# A minibinder on the helical face of a MerR family regulator

The binder covered a largely helical surface of a MerR family transcriptional regulator from Oceanidesulfovibrio. There the target's Ile69, Phe73, Ile83 and Leu87 formed a hydrophobic patch, bordered by charged Lys65, Arg68, Arg71, Asp72 and Glu74 and polar Gln91.

Target sequence: MRMSNHDSQHLPERTEFIVWTEFVERSGVPTARIGELIELGWIEPRTTEQGDYLFRVLDIVRARKLDRICRDFEISSIAGTIIMDLLDRVQEMERRIRQMERLLWDASEGTSGRP

Starting binder, 77 residues: SVLEIVEEIAKENGGLTYFEVIGLYLYAIVHDDDDDEDDEVAKLMLEALESSGSDSEETRKAIELLRRILERRSRSQ

The binder's helix 2 lay across the patch, an acidic loop and helix 3 faced the target's Lys65 and Arg68, and helix 4 ran past its Asp72 and Glu74. All structures were predicted, and every outcome came from scoring their interfaces, not from measurement. Each trial made substitutions in the current lead, the best binder so far, and was judged against it.

## The acidic loop and hydrophobic patch

Trial 1, D33N+I69R, weakened the modelled interaction. The binder's Asp33 had formed a salt bridge with target Lys65, and its Ile69 had rested against target Asp72. The variant could not be placed reliably, so neither the lost charge nor the added one could be blamed.

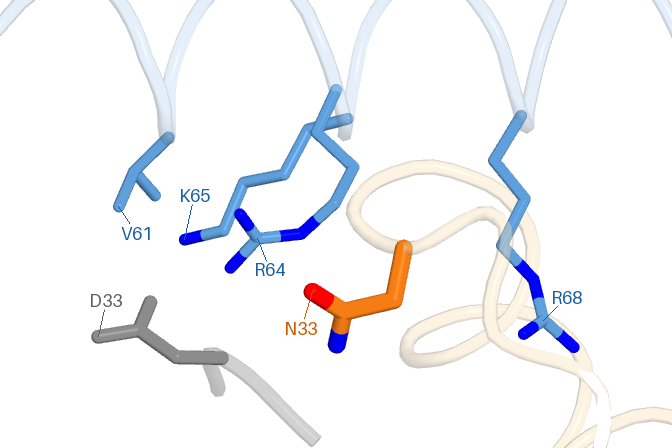
D33N overlaid on the earlier pose near target Val61, Arg64, Lys65 and Arg68, with the old side chain gray, the new orange and target residues blue. The close-ups each come from a single predicted structure, whose polar contacts are dashed; a bond that most other predictions lack is treated as absent in the text.

L26I+D39E+R72M, in trial 2, was inferior by the score. Binder Leu26 had nestled against target Ile69, Phe73 and Ile83, while binder Asp39 and Arg72 had paired with target Arg68 and Glu74, respectively. No dependable arrangement emerged for the variant.

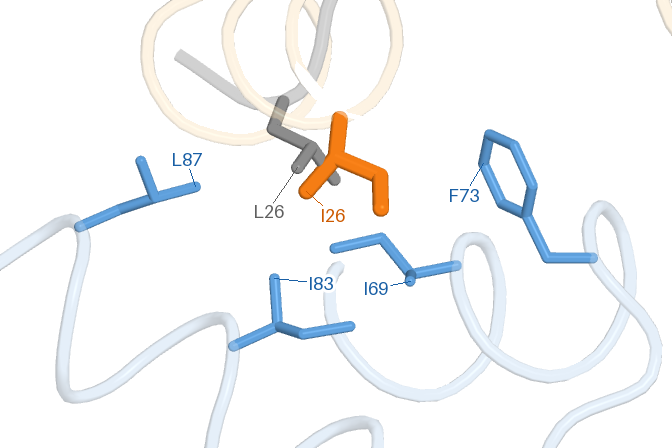
L26I beside target Ile69, Phe73, Ile83 and Leu87.

Trial 3 tested L26I+R72M alone, and the predicted effect was again negative, with an uncertain pose. The setback therefore did not require D39E. Isoleucine's branching near the backbone may have fitted the patch poorly, or uncharged methionine may have cost the attraction to target Glu74.

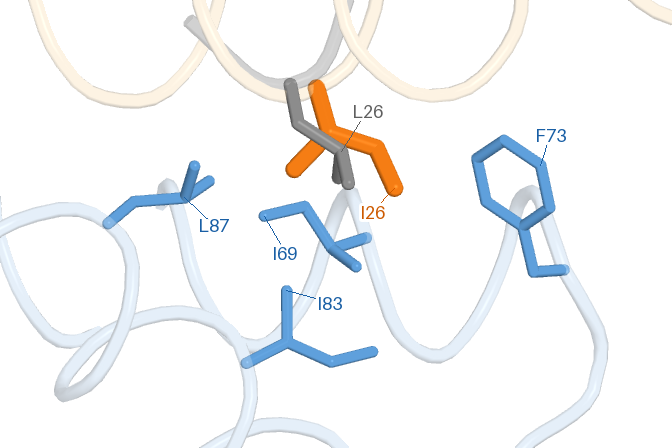
L26I with target Ile69, Phe73, Ile83 and Leu87.

## The charged and polar rim

With D38I+S76E in trial 4, the modelled interaction became much stronger, and this variant became the current lead. Binder Ile38 lay against target Arg68 as aspartate had, perhaps better suiting the arginine's hydrocarbon stem. Binder Glu76 formed a salt bridge with target Arg71, which serine had only grazed.

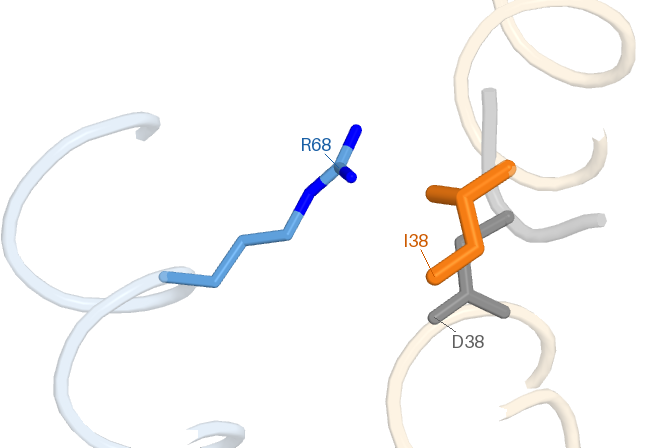
D38I beside target Arg68.

Trial 5, H31E+D32E, was predicted to be tolerated, scoring about level, and was not carried forward. Binder Glu31 preserved histidine's hydrogen bond to target Gln91, and position 32 still only brushed target Lys65.

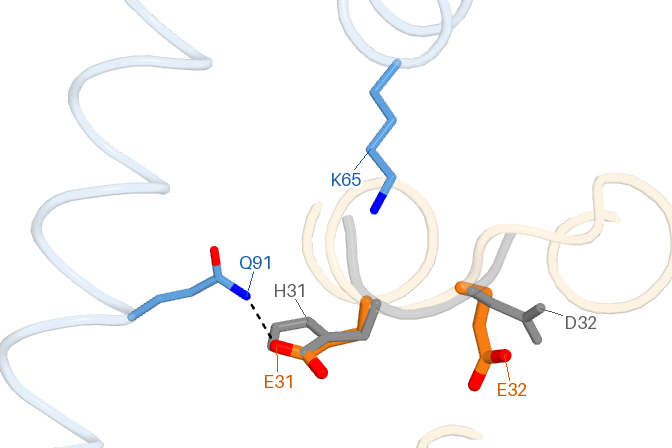
H31E and D32E near target Lys65 and Gln91.

I29V+R73V+E76F was predicted to be severely damaging in trial 6. Binder Val29 still touched target Lys65, Arg68 and Ile69, but Val73 scarcely reached target Arg68. Salt bridges vanished between binder position 76 and target Arg71, and between binder Arg68 and target Glu74. Hydrophobic side chains may have suited this charged rim poorly.

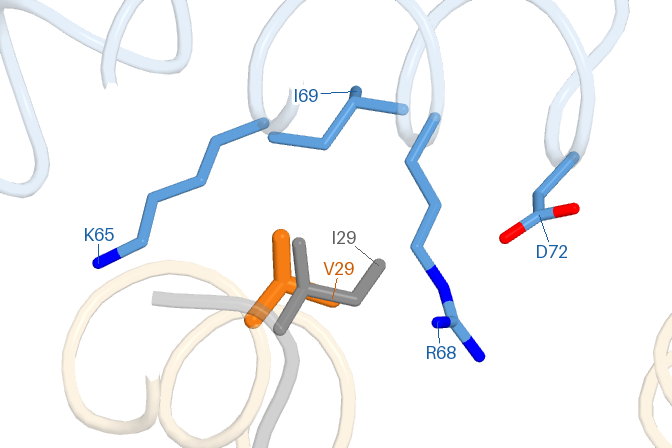
I29V among target Lys65, Arg68, Ile69 and Asp72.

In trial 7, V30M+H31E weakened the modelled interaction. Binder Met30 reached beyond valine's partner, target Leu87, to Met84, Asp88 and Gln91. However, binder Glu31 now lacked the hydrogen bond to Gln91 and approached target Glu94, where repulsion may have offset the broader packing.

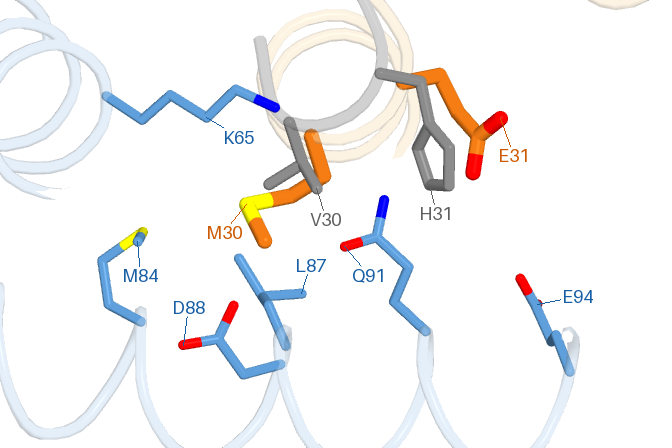
V30M and H31E near target Lys65, Met84, Leu87, Asp88, Gln91 and Glu94.

## Around the target's Arg68 and Arg71

Trial 8, D35V+I38Q, had a strongly negative predicted effect. Both binder positions had engaged target Arg68, Asp35 through a salt bridge and a backbone hydrogen bond, Ile38 through packing. Valine could not supply that charge, although the variant's position was too uncertain to show new contacts.

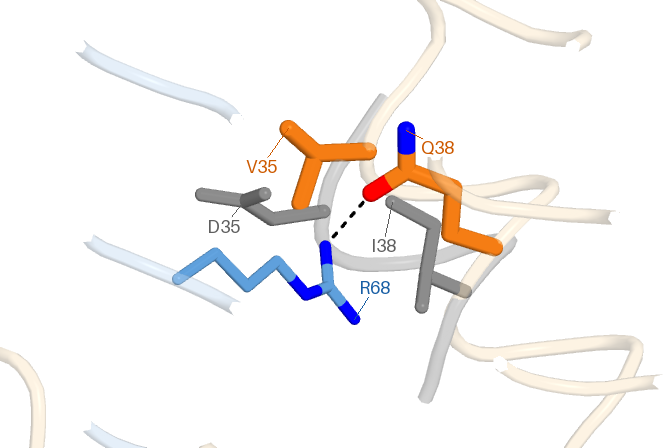
I38Q and D35V around target Arg68.

H31W+R72Y, in trial 9, was far inferior by the score. Binder His31 had hydrogen-bonded to target Gln91, and binder Arg72 to the backbone of target Arg71. The larger rings may have been hard to accommodate, but no trustworthy pose was available to check.

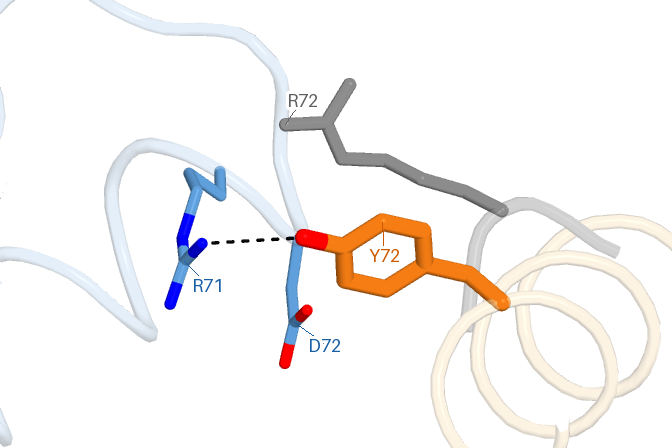
R72Y near target Arg71 and Asp72.

For D35E+I38Q in trial 10, the predicted effect was negative. The longer binder Glu35 paired with target Arg64 instead of Arg68, Gln38 hydrogen-bonded to target Arg68, and Leu26 lost contact with target Leu87. Only position 35 differed from trial 8, so the milder setback suggested that an acid suited it better than valine.

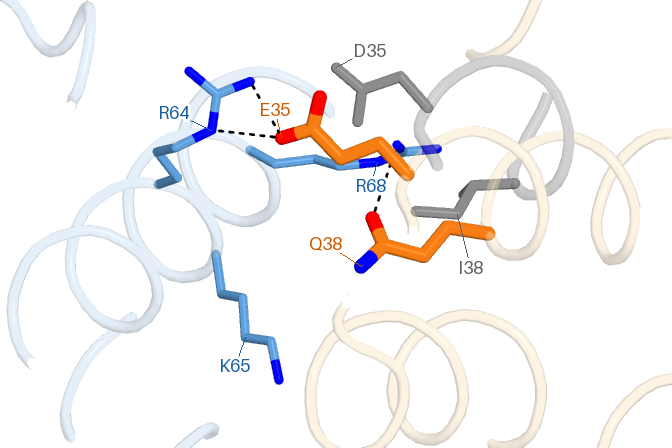
D35E and I38Q near target Arg64, Lys65 and Arg68.

Trial 11, S54D+E76S, left the modelled interaction essentially unchanged, and the current lead stayed. Binder position 54 had no consistent target contact, while Ser76 gave up the bridge to target Arg71 and binder Ile69 gained contact with target Phe73. That bridge thus seemed dispensable, hinting that Ile38 had mattered more in trial 4.

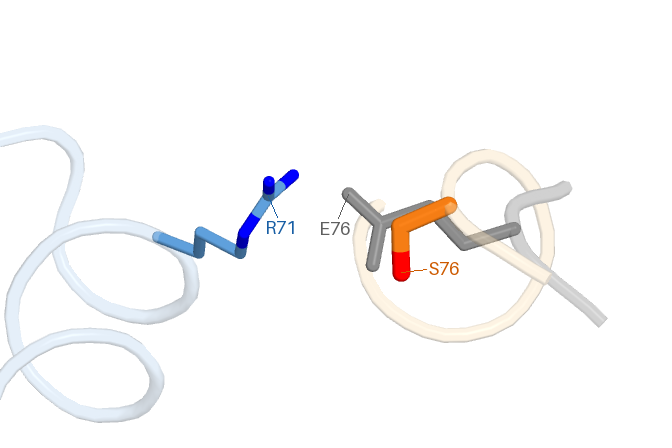
E76S beside target Arg71.

The modelled interaction grew weaker with D35N+D39G+R72Q in trial 12. Binder positions 35 and 39 lost their salt bridges to target Arg68, and binder Tyr25 its hydrogen bond there. Binder Gln72 still bonded to the backbone of target Arg71, but binder Arg68 parted from target Glu74. A new bridge from binder Glu76 to target Arg68 apparently could not compensate.

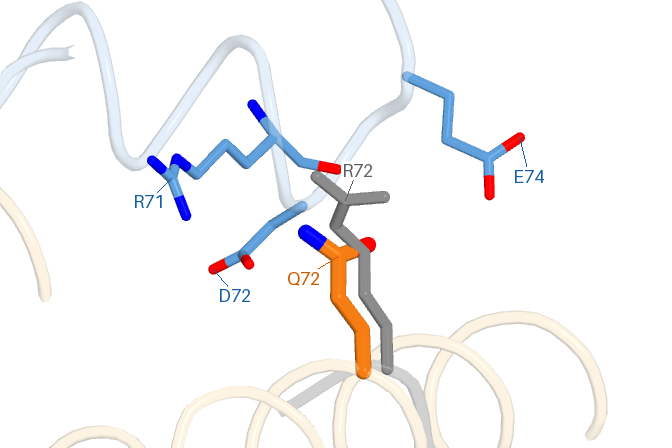
R72Q near target Arg71, Asp72 and Glu74.

## Helix 2 and the target's Met84 to Glu94

Trial 13, G15K+Y27R+E58D, was predicted to be advantageous and supplied the next current lead. Binder Arg27 formed a salt bridge with target Glu94, where tyrosine had made no lasting contact. Binder positions 15 and 58 stayed clear of the target, making this charge pair the likeliest explanation.

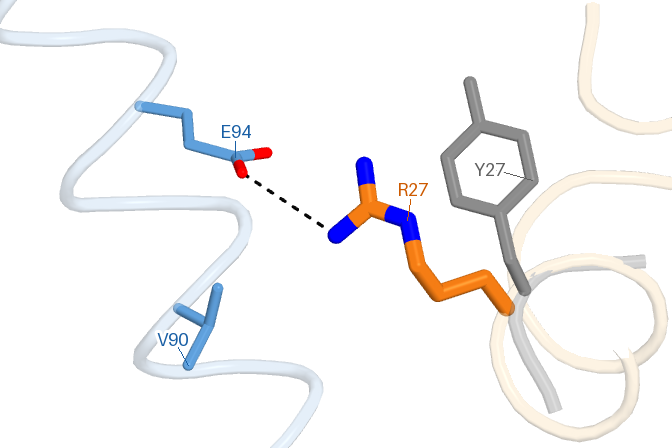
Y27R near target Val90 and Glu94.

In trial 14, L26F+D32A+E76T made the modelled interaction much weaker. Binder Phe26 touched the same hydrophobic residues as leucine, Ala32 only skimmed target Lys65, and Thr76 let go of target Arg71. Binder Ile22 lost its packing against target Phe73 and Arg27 its bridge to target Glu94, suggesting that the bulky ring may have shifted helix 2.

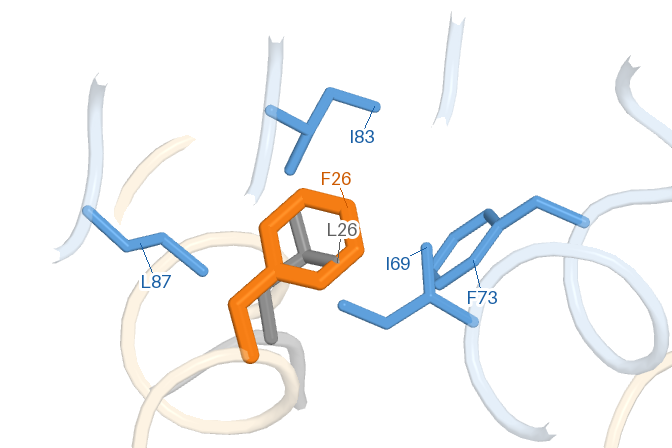
L26F against target Ile69, Phe73, Ile83 and Leu87.

R27Y+D32F proved far inferior by the score in trial 15. The restored binder tyrosine hardly reached target Glu94, and Phe32 gained no substantial contact with target Lys65. The lost salt bridge probably contributed, though a hydrophobic ring in the acidic loop may have added to the cost.

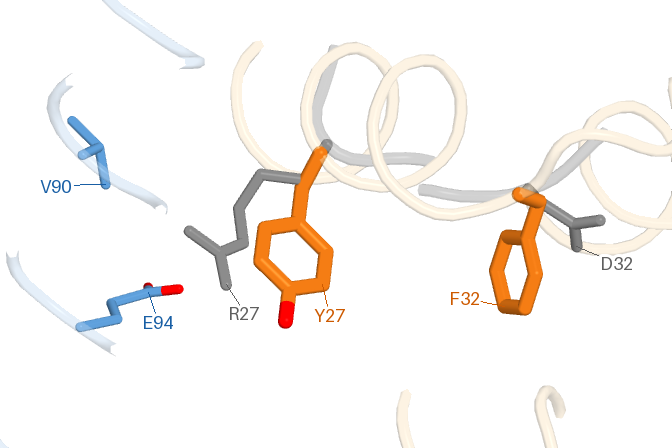
R27Y and D32F, shown with target Val90 and Glu94.

Trial 16, V30Y+D32E, strengthened the modelled interaction and became the current lead. Binder Tyr30 spread over target Met84, Leu87, Asp88 and Gln91, as methionine had, but also hydrogen-bonded to Asp88. Binder Glu32 and Ile29 gained backbone hydrogen bonds to target Lys65. Tyrosine plausibly suited this partly polar surface, although neither substitution was tested alone.

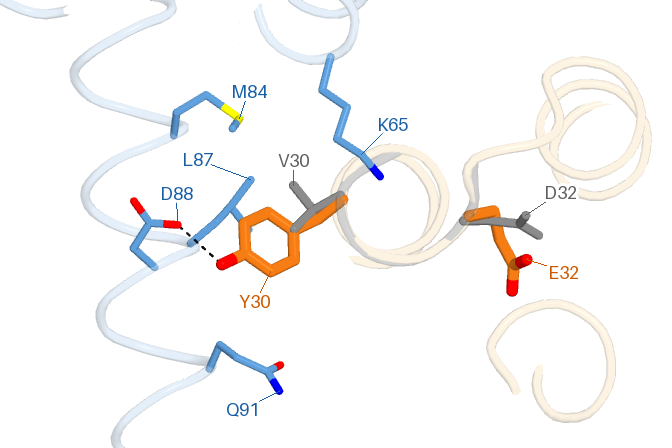
V30Y and D32E near target Lys65, Met84, Leu87, Asp88 and Gln91.

The predicted effect of L26K+R72K, in trial 17, was strongly negative. Binder Lys72 kept the bridge to target Glu74 but lost a hydrogen bond to the backbone of target Asp72. Binder Lys26 largely abandoned the hydrophobic patch, and helix 2 lost polar contacts with target Lys65, Gln91 and Glu94. Placing a charge against that patch was the more likely cause.

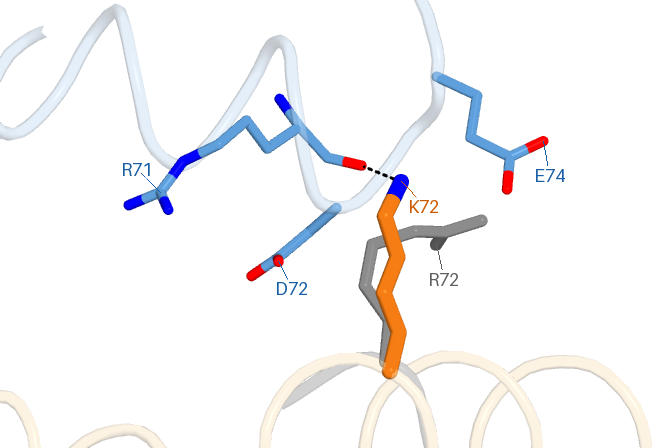
R72K near target Arg71, Asp72 and Glu74.

## The interface as a whole

The best design, from trial 16, carried G15K+Y27R+V30Y+D32E+D38I+E58D+S76E. It was far superior to the start by the score, and its interface was predicted with confidence.

Final binder: SVLEIVEEIAKENGKLTYFEVIGLYLRAIYHEDDDDEIDEVAKLMLEALESSGSDSEDTRKAIELLRRILERRSREQ

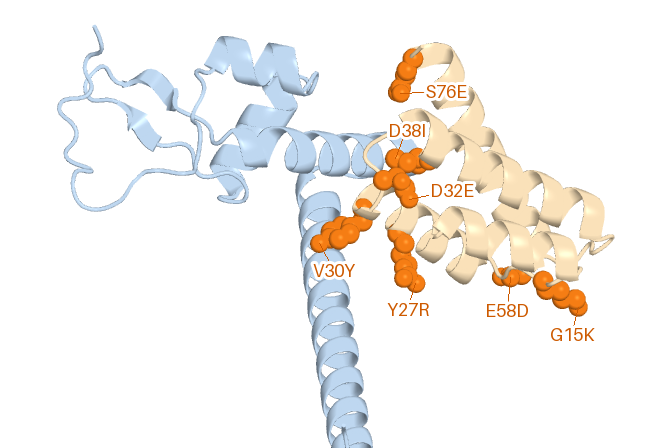
The final complex, with the target pale blue, the binder pale orange and side chains differing from the start as orange spheres.

The predictions favored a hydrophobic center, with binder Ile22, Leu26, Ile29 and Leu65 covering the patch around target Ile69 and Phe73. Beside it, binder Tyr25 and Tyr30 combined packing with hydrogen bonds to target Asp72 and Asp88, respectively, while His31 bonded to target Gln91.

At the rim they favored complementary charges: binder Asp33 for target Lys65, Asp35 and Asp39 for target Arg68, with Ile38 packed alongside, Arg27 for target Glu94, and binder Arg68 and Arg72 for target Glu74. The acid at binder position 76 appeared optional.

Changes to avoid included removing the acids facing target Arg68 and replacing binder Leu26, Arg27 or Arg72. Every such variant scored worse, although each carried other substitutions that may have shared the cost.